Side-chain swaps in a nanobody modelled against a DapH/DapD/GlmU-related protein

The target was a bacterial DapH/DapD/GlmU-related protein, possibly a single domain of it.

Target sequence: MGTSERRAGNGTAKSITIGNGCWIGAKSIILGGVSVGPGSVVAAGSIVTRDVPANVLVAGVPAKIKKSLS

Starting nanobody, numbered sequentially along the chain: QVQLVESGGGLVQAGGSLRLSCAASGITISSLLLAWYRQDPGKQRALVARIDGEGILYYDDSVKGRFTISRDNAKNTVHLQMNSLKPEDTAVYYCNAIDVARIEAYWGQGTQVTVSS

The two are predicted to dock like this:
Amino acid sequence: MGTSERRAGNGTAKSITIGNGCWIGAKSIILGGVSVGPGSVVAAGSIVTRDVPANVLVAGVPAKIKKSLS
Amino acid sequence: QVQLVESGGGLVQAGGSLRLSCAASGITISSLLLAWYRQDPGKQRALVARIDGEGILYYDDSVKGRFTISRDNAKNTVHLQMNSLKPEDTAVYYCNAIDVARIEAYWGQGTQVTVSS
């Protein structure tokens, strides 16, 4: 494999999990190993470095919870 | 001041249909992220359907094929057409709008939908 590793699905890459109903804004980055809970919204241009609970709006670099959606 | 006002709820027999409407004032909905949530007593609101400003849709698995979310930008309203209603659809339904660019979220007061068997 060497340096030709694919992201996602490779043994050396950590997966991300995106719950159902999420909306991920343009130009956002979600780091490996992070899960985004169902129904959550990631504002455009955010960098998500930690797990996001269900039904929240997150924004920023690093992304922080801004609103509850439940 | 932004307001969302739901209408169209009520009592209907299983198998029937209802159309929910959400009229927005104080804000233009055309670029907003719009959703319908529903809430059973004692539970948190759960996402039912969502439509973004480009028309990309999401439906919860429990309502796929039966419910349709739509946006009417000319009337500044969002709708939920609910067909083939089941008693399990009984809940308070809430309209939700998110202005992602301004990091603002708005909720209506909710409208009761009751589906009798």

All structures, and all verdicts on whether a swap strengthened, weakened or maintained binding, were computed rather than measured.

(1) The first mutant was p.Leu33Met/p.Asp52Glu/p.Val100Ile. All three original residues, one from each CDR, lay against target Trp23, with Asp52 also hydrogen-bonding to it. Leu33 additionally touched target Val41, and Val100 target Ala43. The modelled interaction became far weaker, and the starting design remained the parent sequence. No reliable pose emerged, so it could only be inferred that the space around the tryptophan might tolerate larger side chains poorly.

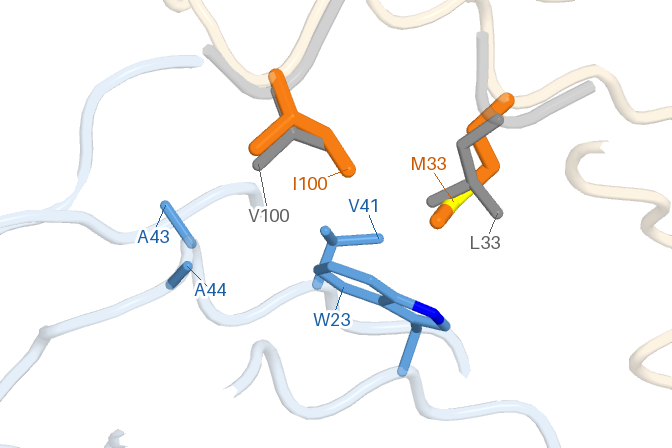
The p.Val100Ile and p.Leu33Met swaps near target Trp23, Val41 and Ala43, with old side chains gray, new ones orange and target residues blue. Only one of the repeated predictions is pictured each time, with dashes for its possible hydrogen bonds; the text follows the consensus of the predictions, so the two can differ.

(2) In p.Leu57Val/p.Ile103Leu/p.Ala105Glu, the nanobody's Leu57 in CDR2 had made no lasting contact, while in CDR3 Ile103 had rested on target Lys66 and Ala105 had grazed target Lys67 and Leu69. The swaps were predicted to impair binding severely and were dropped. The complex could not be modelled with confidence. Glutamate might have paired with a lysine, but it also brought charge close to the hydrophobic Leu69; its role could not be separated from the others.

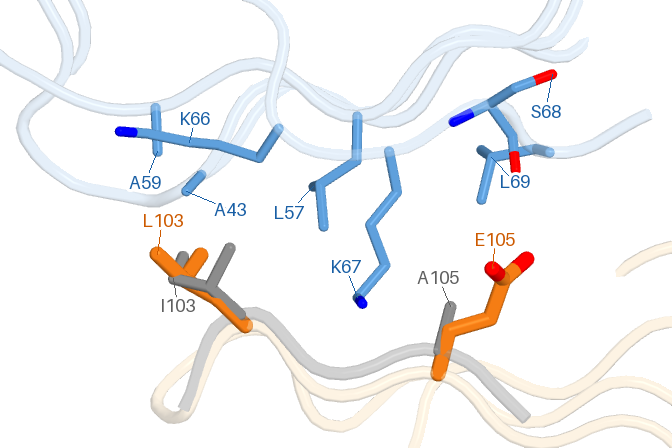
The p.Ile103Leu and p.Ala105Glu swaps beside target Lys66, Lys67 and Leu69.

(3) The single swap p.Ile56Thr replaced a CDR2 residue that had no persistent contact with the target. Its predicted effect was positive, and this mutant became the parent sequence. Threonine made no consistent contact either, so contacts did not explain the gain. A smaller, more polar side chain may simply have suited an exposed position.

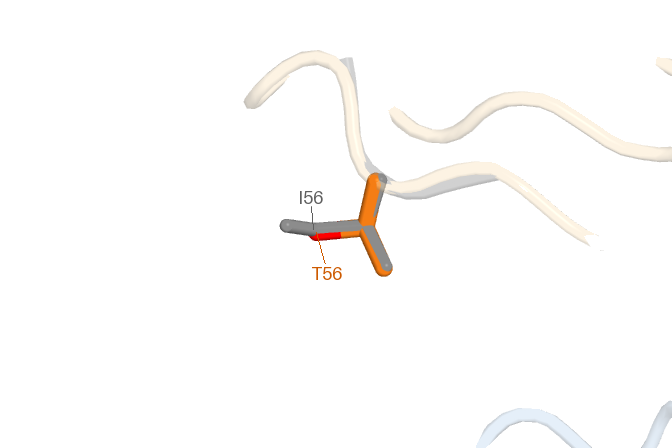
The p.Ile56Thr swap, with no target residue near enough to be drawn.

(4) The mutant p.Leu33Ile/p.Arg50Pro/p.Tyr58Trp altered the CDR1 leucine on target Trp23 and Val41 and two CDR2 residues. Arg50 had hydrogen-bonded to the backbone of target Gly21 and Gly39, and Tyr58 had covered target Asn20 and Gly21. The combination was expected to hurt greatly and was not kept. It gave no trustworthy pose. Proline cannot donate hydrogen bonds and can distort a strand, which made it a plausible, though unproven, cause.

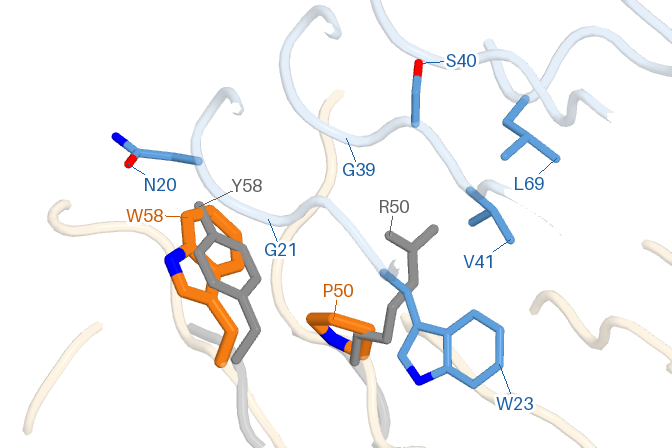
The p.Arg50Pro and p.Tyr58Trp swaps laid onto the earlier design's pose, near target Asn20, Gly21 and Gly39.

(5) Next came p.Leu33Trp/p.Arg50Gln/p.Asp52Met, replacing the leucine on target Trp23 and Val41, the arginine bonded to the target's glycines, and the aspartate bonded to Trp23. The predicted effect was strongly negative, leaving the parent sequence unchanged. The nanobody's placement was again uncertain. Two bulkier residues may have crowded Trp23, and the shorter glutamine may have failed to reach the target backbone.

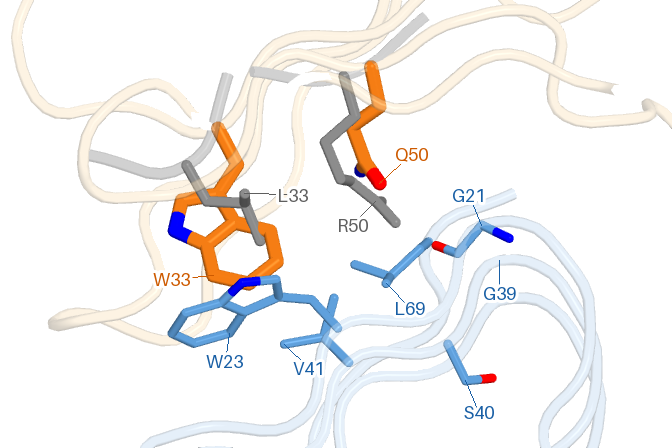
The p.Arg50Gln and p.Leu33Trp swaps near target Gly21, Trp23, Gly39 and Val41.

(6) In p.Ser30Arg/p.Val100Leu/p.Ile103Val, Ser30 of CDR1 had been clear of the target, Val100 had touched target Trp23 and Ala43, and Ile103 had touched target Ala59 and Lys66. The modelled interaction weakened, and the mutant was set aside. Arg30 found no partner, Leu100 kept the valine's contacts, and Val103 added target Leu57. Nanobody Ile98 also reached target Val41 and Leu57, but Arg50 lost its bond to Gly39. These mixed changes did not clearly account for the decline.

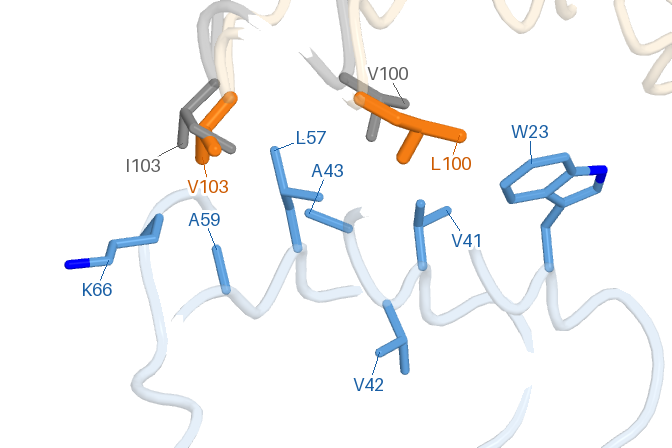
The p.Ile103Val and p.Val100Leu swaps among target Trp23, Ala43, Leu57, Ala59 and Lys66.

(7) The mutant p.Asp52Ser/p.Ala101Ile/p.Ile103Val changed the aspartate bonded to target Trp23, a CDR3 alanine without stable contacts, and the isoleucine on target Ala59 and Lys66. It was predicted to improve binding and became the parent sequence. Ser52 lay against Trp23 without the hydrogen bond, and Ile101 brushed target Ala44. Val103 again added target Leu57 and Ile98 again gained Val41 and Leu57, while Val100 left Ala43. Removing a charge beside the tryptophan and seating CDR3 on the hydrophobic strands could both have contributed.

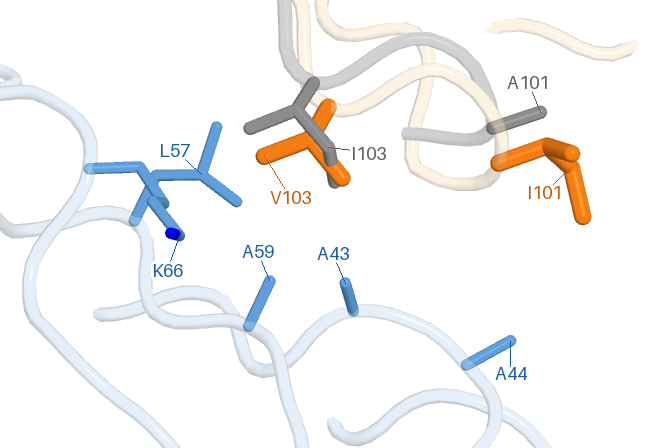
The p.Ile103Val and p.Ala101Ile swaps near target Ala44, Leu57, Ala59 and Lys66.

(8) The swaps p.Arg50Lys/p.Ile98Leu/p.Val103Phe were then combined. Arg50 had bonded to target Gly21 and Gly39, Ile98 in CDR3 had contacted target Val41, Leu57 and Leu69, and Val103 had contacted target Leu57, Ala59 and Lys66. Together they were expected to hurt considerably, and none was retained. Lys50 and Phe103 preserved the old contacts, but Leu98 lost Leu57. Although Thr56 gained target Trp23 and Val100 gained Leu57, framework Tyr37 left target Leu69, and framework Arg45 lost both its packing and its hydrogen bond with target Ser70. A bulkier CDR3 may have tilted the framework away from the target's C-terminal end.

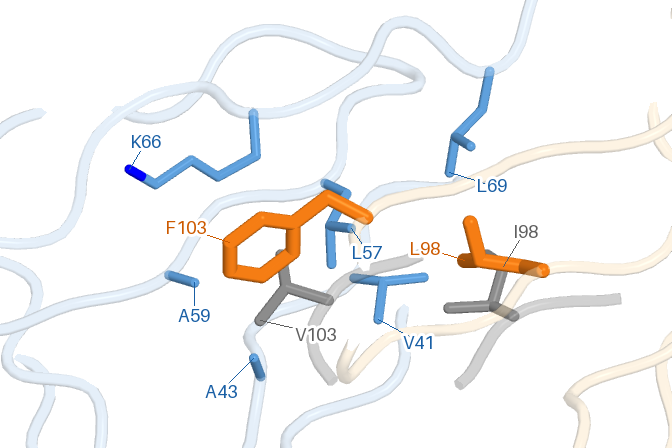
The p.Val103Phe and p.Ile98Leu swaps against target Val41, Leu57, Ala59, Lys66 and Leu69.

(9) In p.Glu54Gly/p.Val100Leu/p.Ala105Met, Glu54 of CDR2 had lacked a regular partner, Val100 had rested on target Trp23, and Ala105 had only skimmed target Lys67 and Leu69. The modelled interaction grew stronger, and all three swaps entered the parent sequence. Gly54 stayed off the target. Leu100 kept Trp23 and formed a main-chain hydrogen bond with the backbone of target Ala44, while Met105 settled on Lys67 and Leu69. Thr56 gained Trp23 and Val103 gained target Ala43, whereas Arg50 lost Gly39 and Ile98 lost Leu69. Methionine's flexible, nonpolar chain plausibly suited both the leucine and the aliphatic stem of the lysine, though no swap could be credited alone.

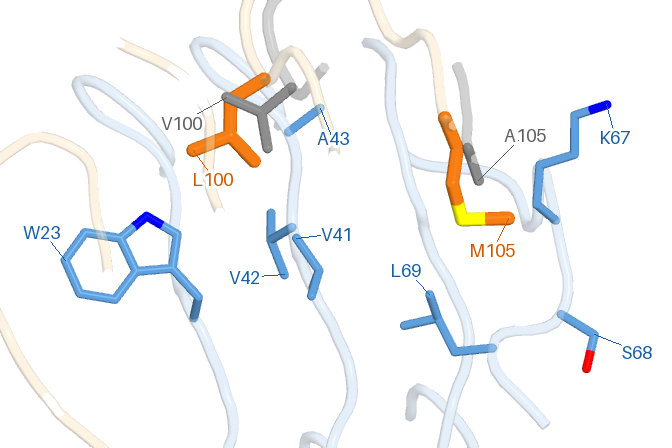
The p.Val100Leu and p.Ala105Met swaps beside target Trp23, Ala43, Lys67 and Leu69.

(10) The mutant p.Leu33Lys/p.Ser52Asn/p.Met105Gln replaced Leu33 on target Trp23 and Val41, Ser52 on Trp23, and Met105 on target Lys67 and Leu69. A large negative effect was predicted, so the parent sequence stood. No dependable pose was obtained. Lysine and glutamine placed polar groups where nonpolar ones had met the target, and burying the lysine's charge would probably have been especially costly.

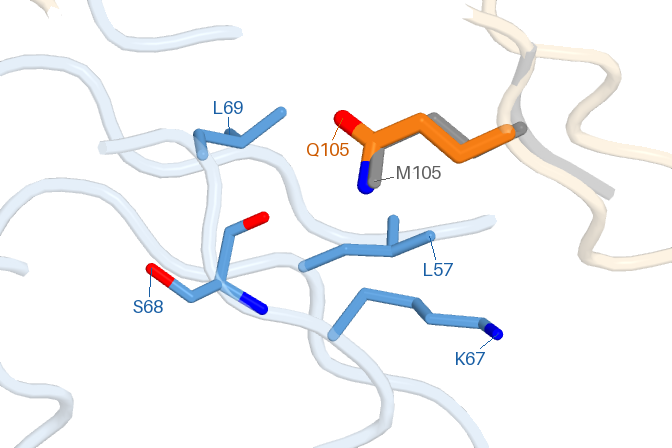
The p.Met105Gln swap laid onto the earlier design's pose, near target Lys67 and Leu69.

(11) In p.Ser52Leu/p.Asn96Met/p.Ile101Leu, Ser52 had adjoined target Trp23, while the CDR3 residues Asn96 and Ile101 had made only glancing contact with target Leu69 and Ala44, respectively. These swaps were predicted to impair binding sharply and were discarded. The binding orientation was unresolved. Every mutant with a residue larger than aspartate at position 52 had failed to give a reliable pose, suggesting limited room there, although each carried other swaps.

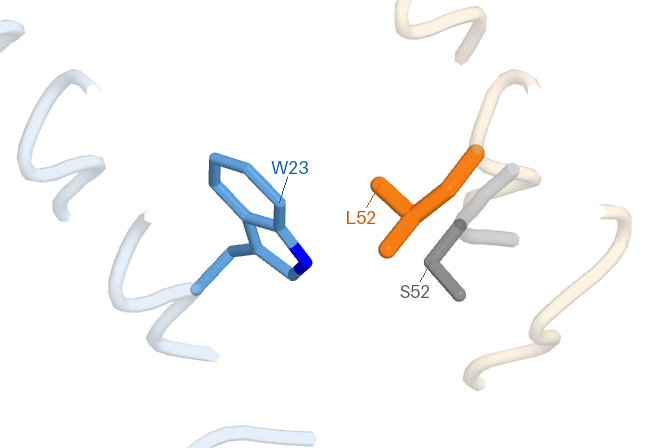
The p.Ser52Leu swap next to target Trp23.

(12) On its own, p.Ser52Asp restored the starting residue at the position where serine touched target Trp23. The modelled interaction became weaker, and serine was kept. Aspartate still lay against the ring but did not recover its earlier hydrogen bond. In this background the small, neutral residue was therefore preferred, presumably because a partly buried carboxylate sheds water at a cost that nothing here repaid.

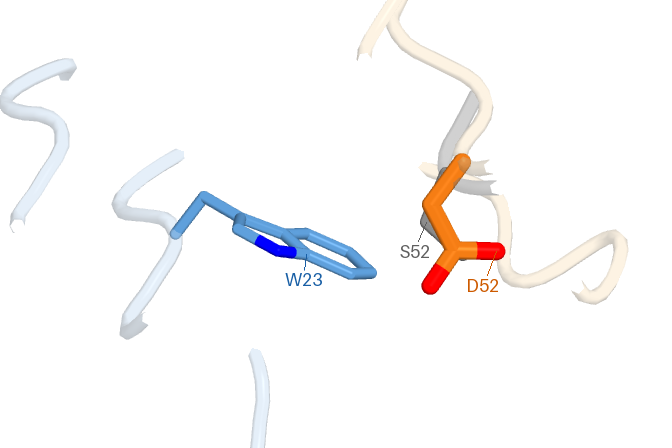
The p.Ser52Asp swap next to target Trp23.

(13) Another single swap, p.Tyr58Gly, removed the CDR2 ring that covered target Asn20 and Gly21. This was expected to hurt a great deal, and tyrosine stayed. Gly58 had no sustained contact with the target. Because target Gly21 has no side chain, a flat ring can lie close against the backbone there, and losing that cover probably explained much of the penalty.

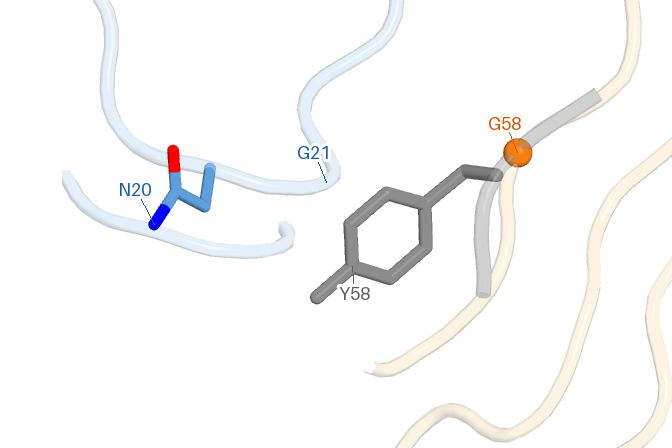
The p.Tyr58Gly swap beside target Asn20 and Gly21.

(14) The mutant p.Tyr58Asn/p.Leu100Tyr/p.Ile101Phe changed the same tyrosine, along with Leu100, which touched target Trp23 and bonded to Ala44, and Ile101, which brushed Ala44. Its predicted effect was strongly negative, and it was not carried forward. Tyr100 kept the leucine's interactions and added target Gly25 and Ala43, and Phe101 rested on Ala44. However, Asn58 held only Gly21, framework Leu47 lost Gly21, and Val103 lost Ala43. The extra CDR3 contacts apparently could not offset a loosened hold on the Asn20–Gly21 loop, or the new rings themselves shifted the fit.

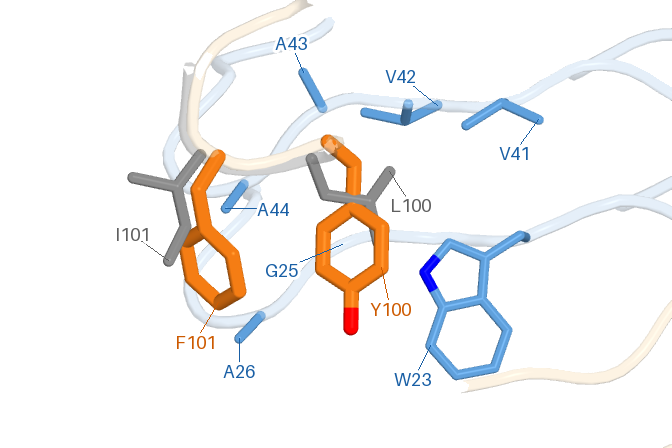
The p.Leu100Tyr and p.Ile101Phe swaps near target Trp23, Gly25, Ala43 and Ala44.

(15) The swap p.Leu33Ile, now tested alone, exchanged the leucine on target Trp23 and Val41 for its isomer. The modelled interaction became much weaker, and leucine was retained. Ile33 still met Trp23 but no longer reached Val41, and the contact with target Ala43 passed from Val103 to Leu100. Isoleucine branches closer to the backbone, so shape, and not hydrophobicity alone, appeared to matter at this site.

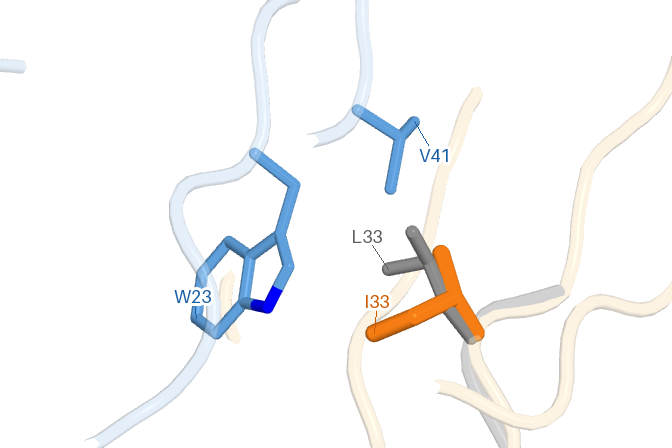
The p.Leu33Ile swap against target Trp23 and Val41.

(16) In p.Ser52Asp/p.Leu57Thr/p.Met105Phe, Ser52 had touched target Trp23, the nanobody's Leu57 had made no regular contact, and Met105 had spanned target Lys67 and Leu69. The mutant was predicted to impair binding greatly and was rejected. Asp52 stayed on Trp23, Thr57 grazed it, and Phe105 kept only Lys67. Arg50 gained Trp23 and Ile98 regained Leu69, but Leu100 lost Trp23. Aspartate alone had carried a smaller penalty, so the other swaps probably added to it, perhaps because a rigid ring fitted less well than methionine.

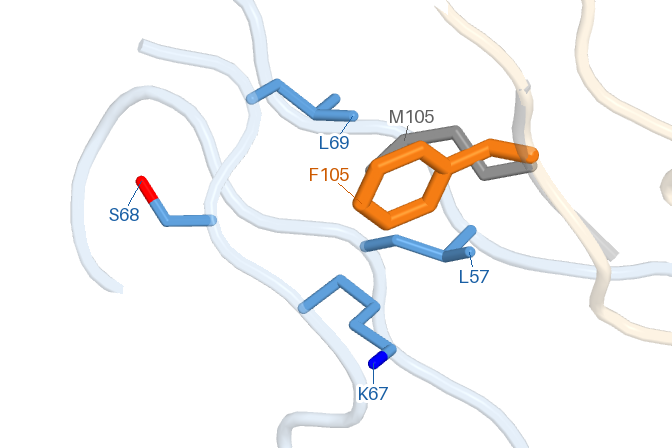
The p.Met105Phe swap near target Lys67 and Leu69.

(17) The mutant p.Thr56Val/p.Tyr58Leu/p.Ile101Val altered Thr56 on target Trp23, Tyr58 on target Asn20 and Gly21, and Ile101 at the edge of target Ala44. It was expected to hurt substantially, and the parent sequence was left as it was. Both valines reproduced the earlier contacts, but Leu58 lost Asn20, and Leu47 and Arg50 both lost their hold on Gly21. As with asparagine at position 58, this suggested that the tyrosine helped its neighbours stay seated on that loop.

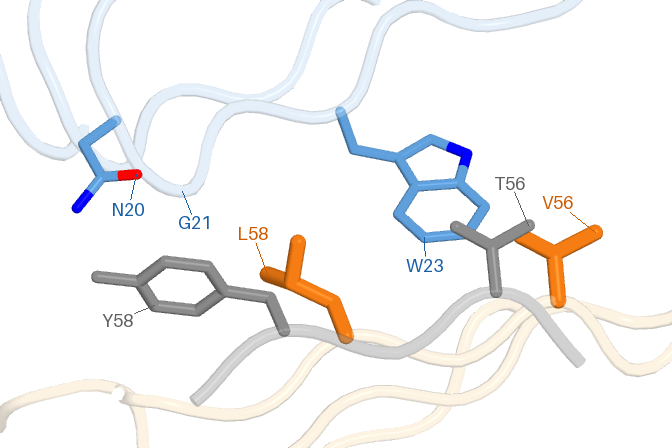
The p.Tyr58Leu and p.Thr56Val swaps near target Asn20, Gly21 and Trp23.

The best design overall was mutant 9, which carried p.Asp52Ser/p.Glu54Gly/p.Ile56Thr/p.Val100Leu/p.Ala101Ile/p.Ile103Val/p.Ala105Met. Its interface was modelled with confidence, and it was predicted to bind far better than the starting nanobody.

Final sequence: QVQLVESGGGLVQAGGSLRLSCAASGITISSLLLAWYRQDPGKQRALVARISGGGTLYYDDSVKGRFTISRDNAKNTVHLQMNSLKPEDTAVYYCNAIDLIRVEMYWGQGTQVTVSS

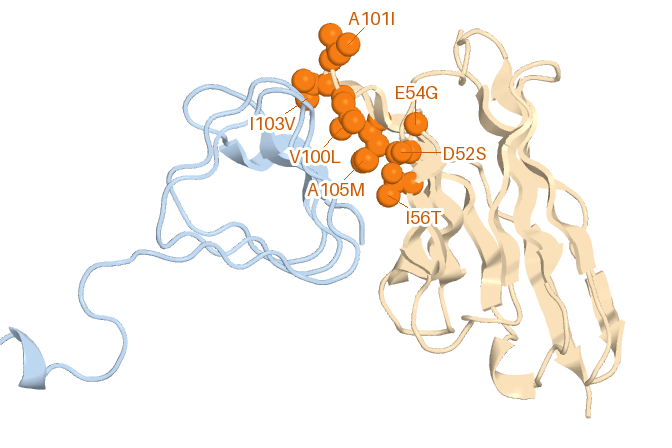
The final complex, with the target pale blue, the nanobody pale orange and side chains that differ from the start as orange spheres.

The predictions favored a close, largely uncharged fit around target Trp23: leucine at nanobody position 33, also reaching target Val41, a small neutral serine at 52, threonine at 56 and leucine at 100. On the target's Asn20–Gly21 loop they favored the flat ring of Tyr58, accompanied by Leu47 and by Arg50 as a hydrogen-bond donor to the backbone. Across the target's Val41, Ala43, Leu57 and Ala59, the preferred designs used the compact aliphatic residues Ile98 and Val103. At the target's C-terminal end, flexible Met105 covered Lys67 and Leu69, while framework Tyr37 and Trp107 met Leu69, and Gln44 and Arg45 met Ser70.

Single swaps argued against isoleucine at 33, aspartate at 52 and removal of the ring at 58. With less certainty, because other swaps accompanied them, the predictions also disfavored bulk or charge at 33, large residues at 52, replacement of Arg50, aromatic rings at 100, 101, 103 and 105, and polar residues at 105.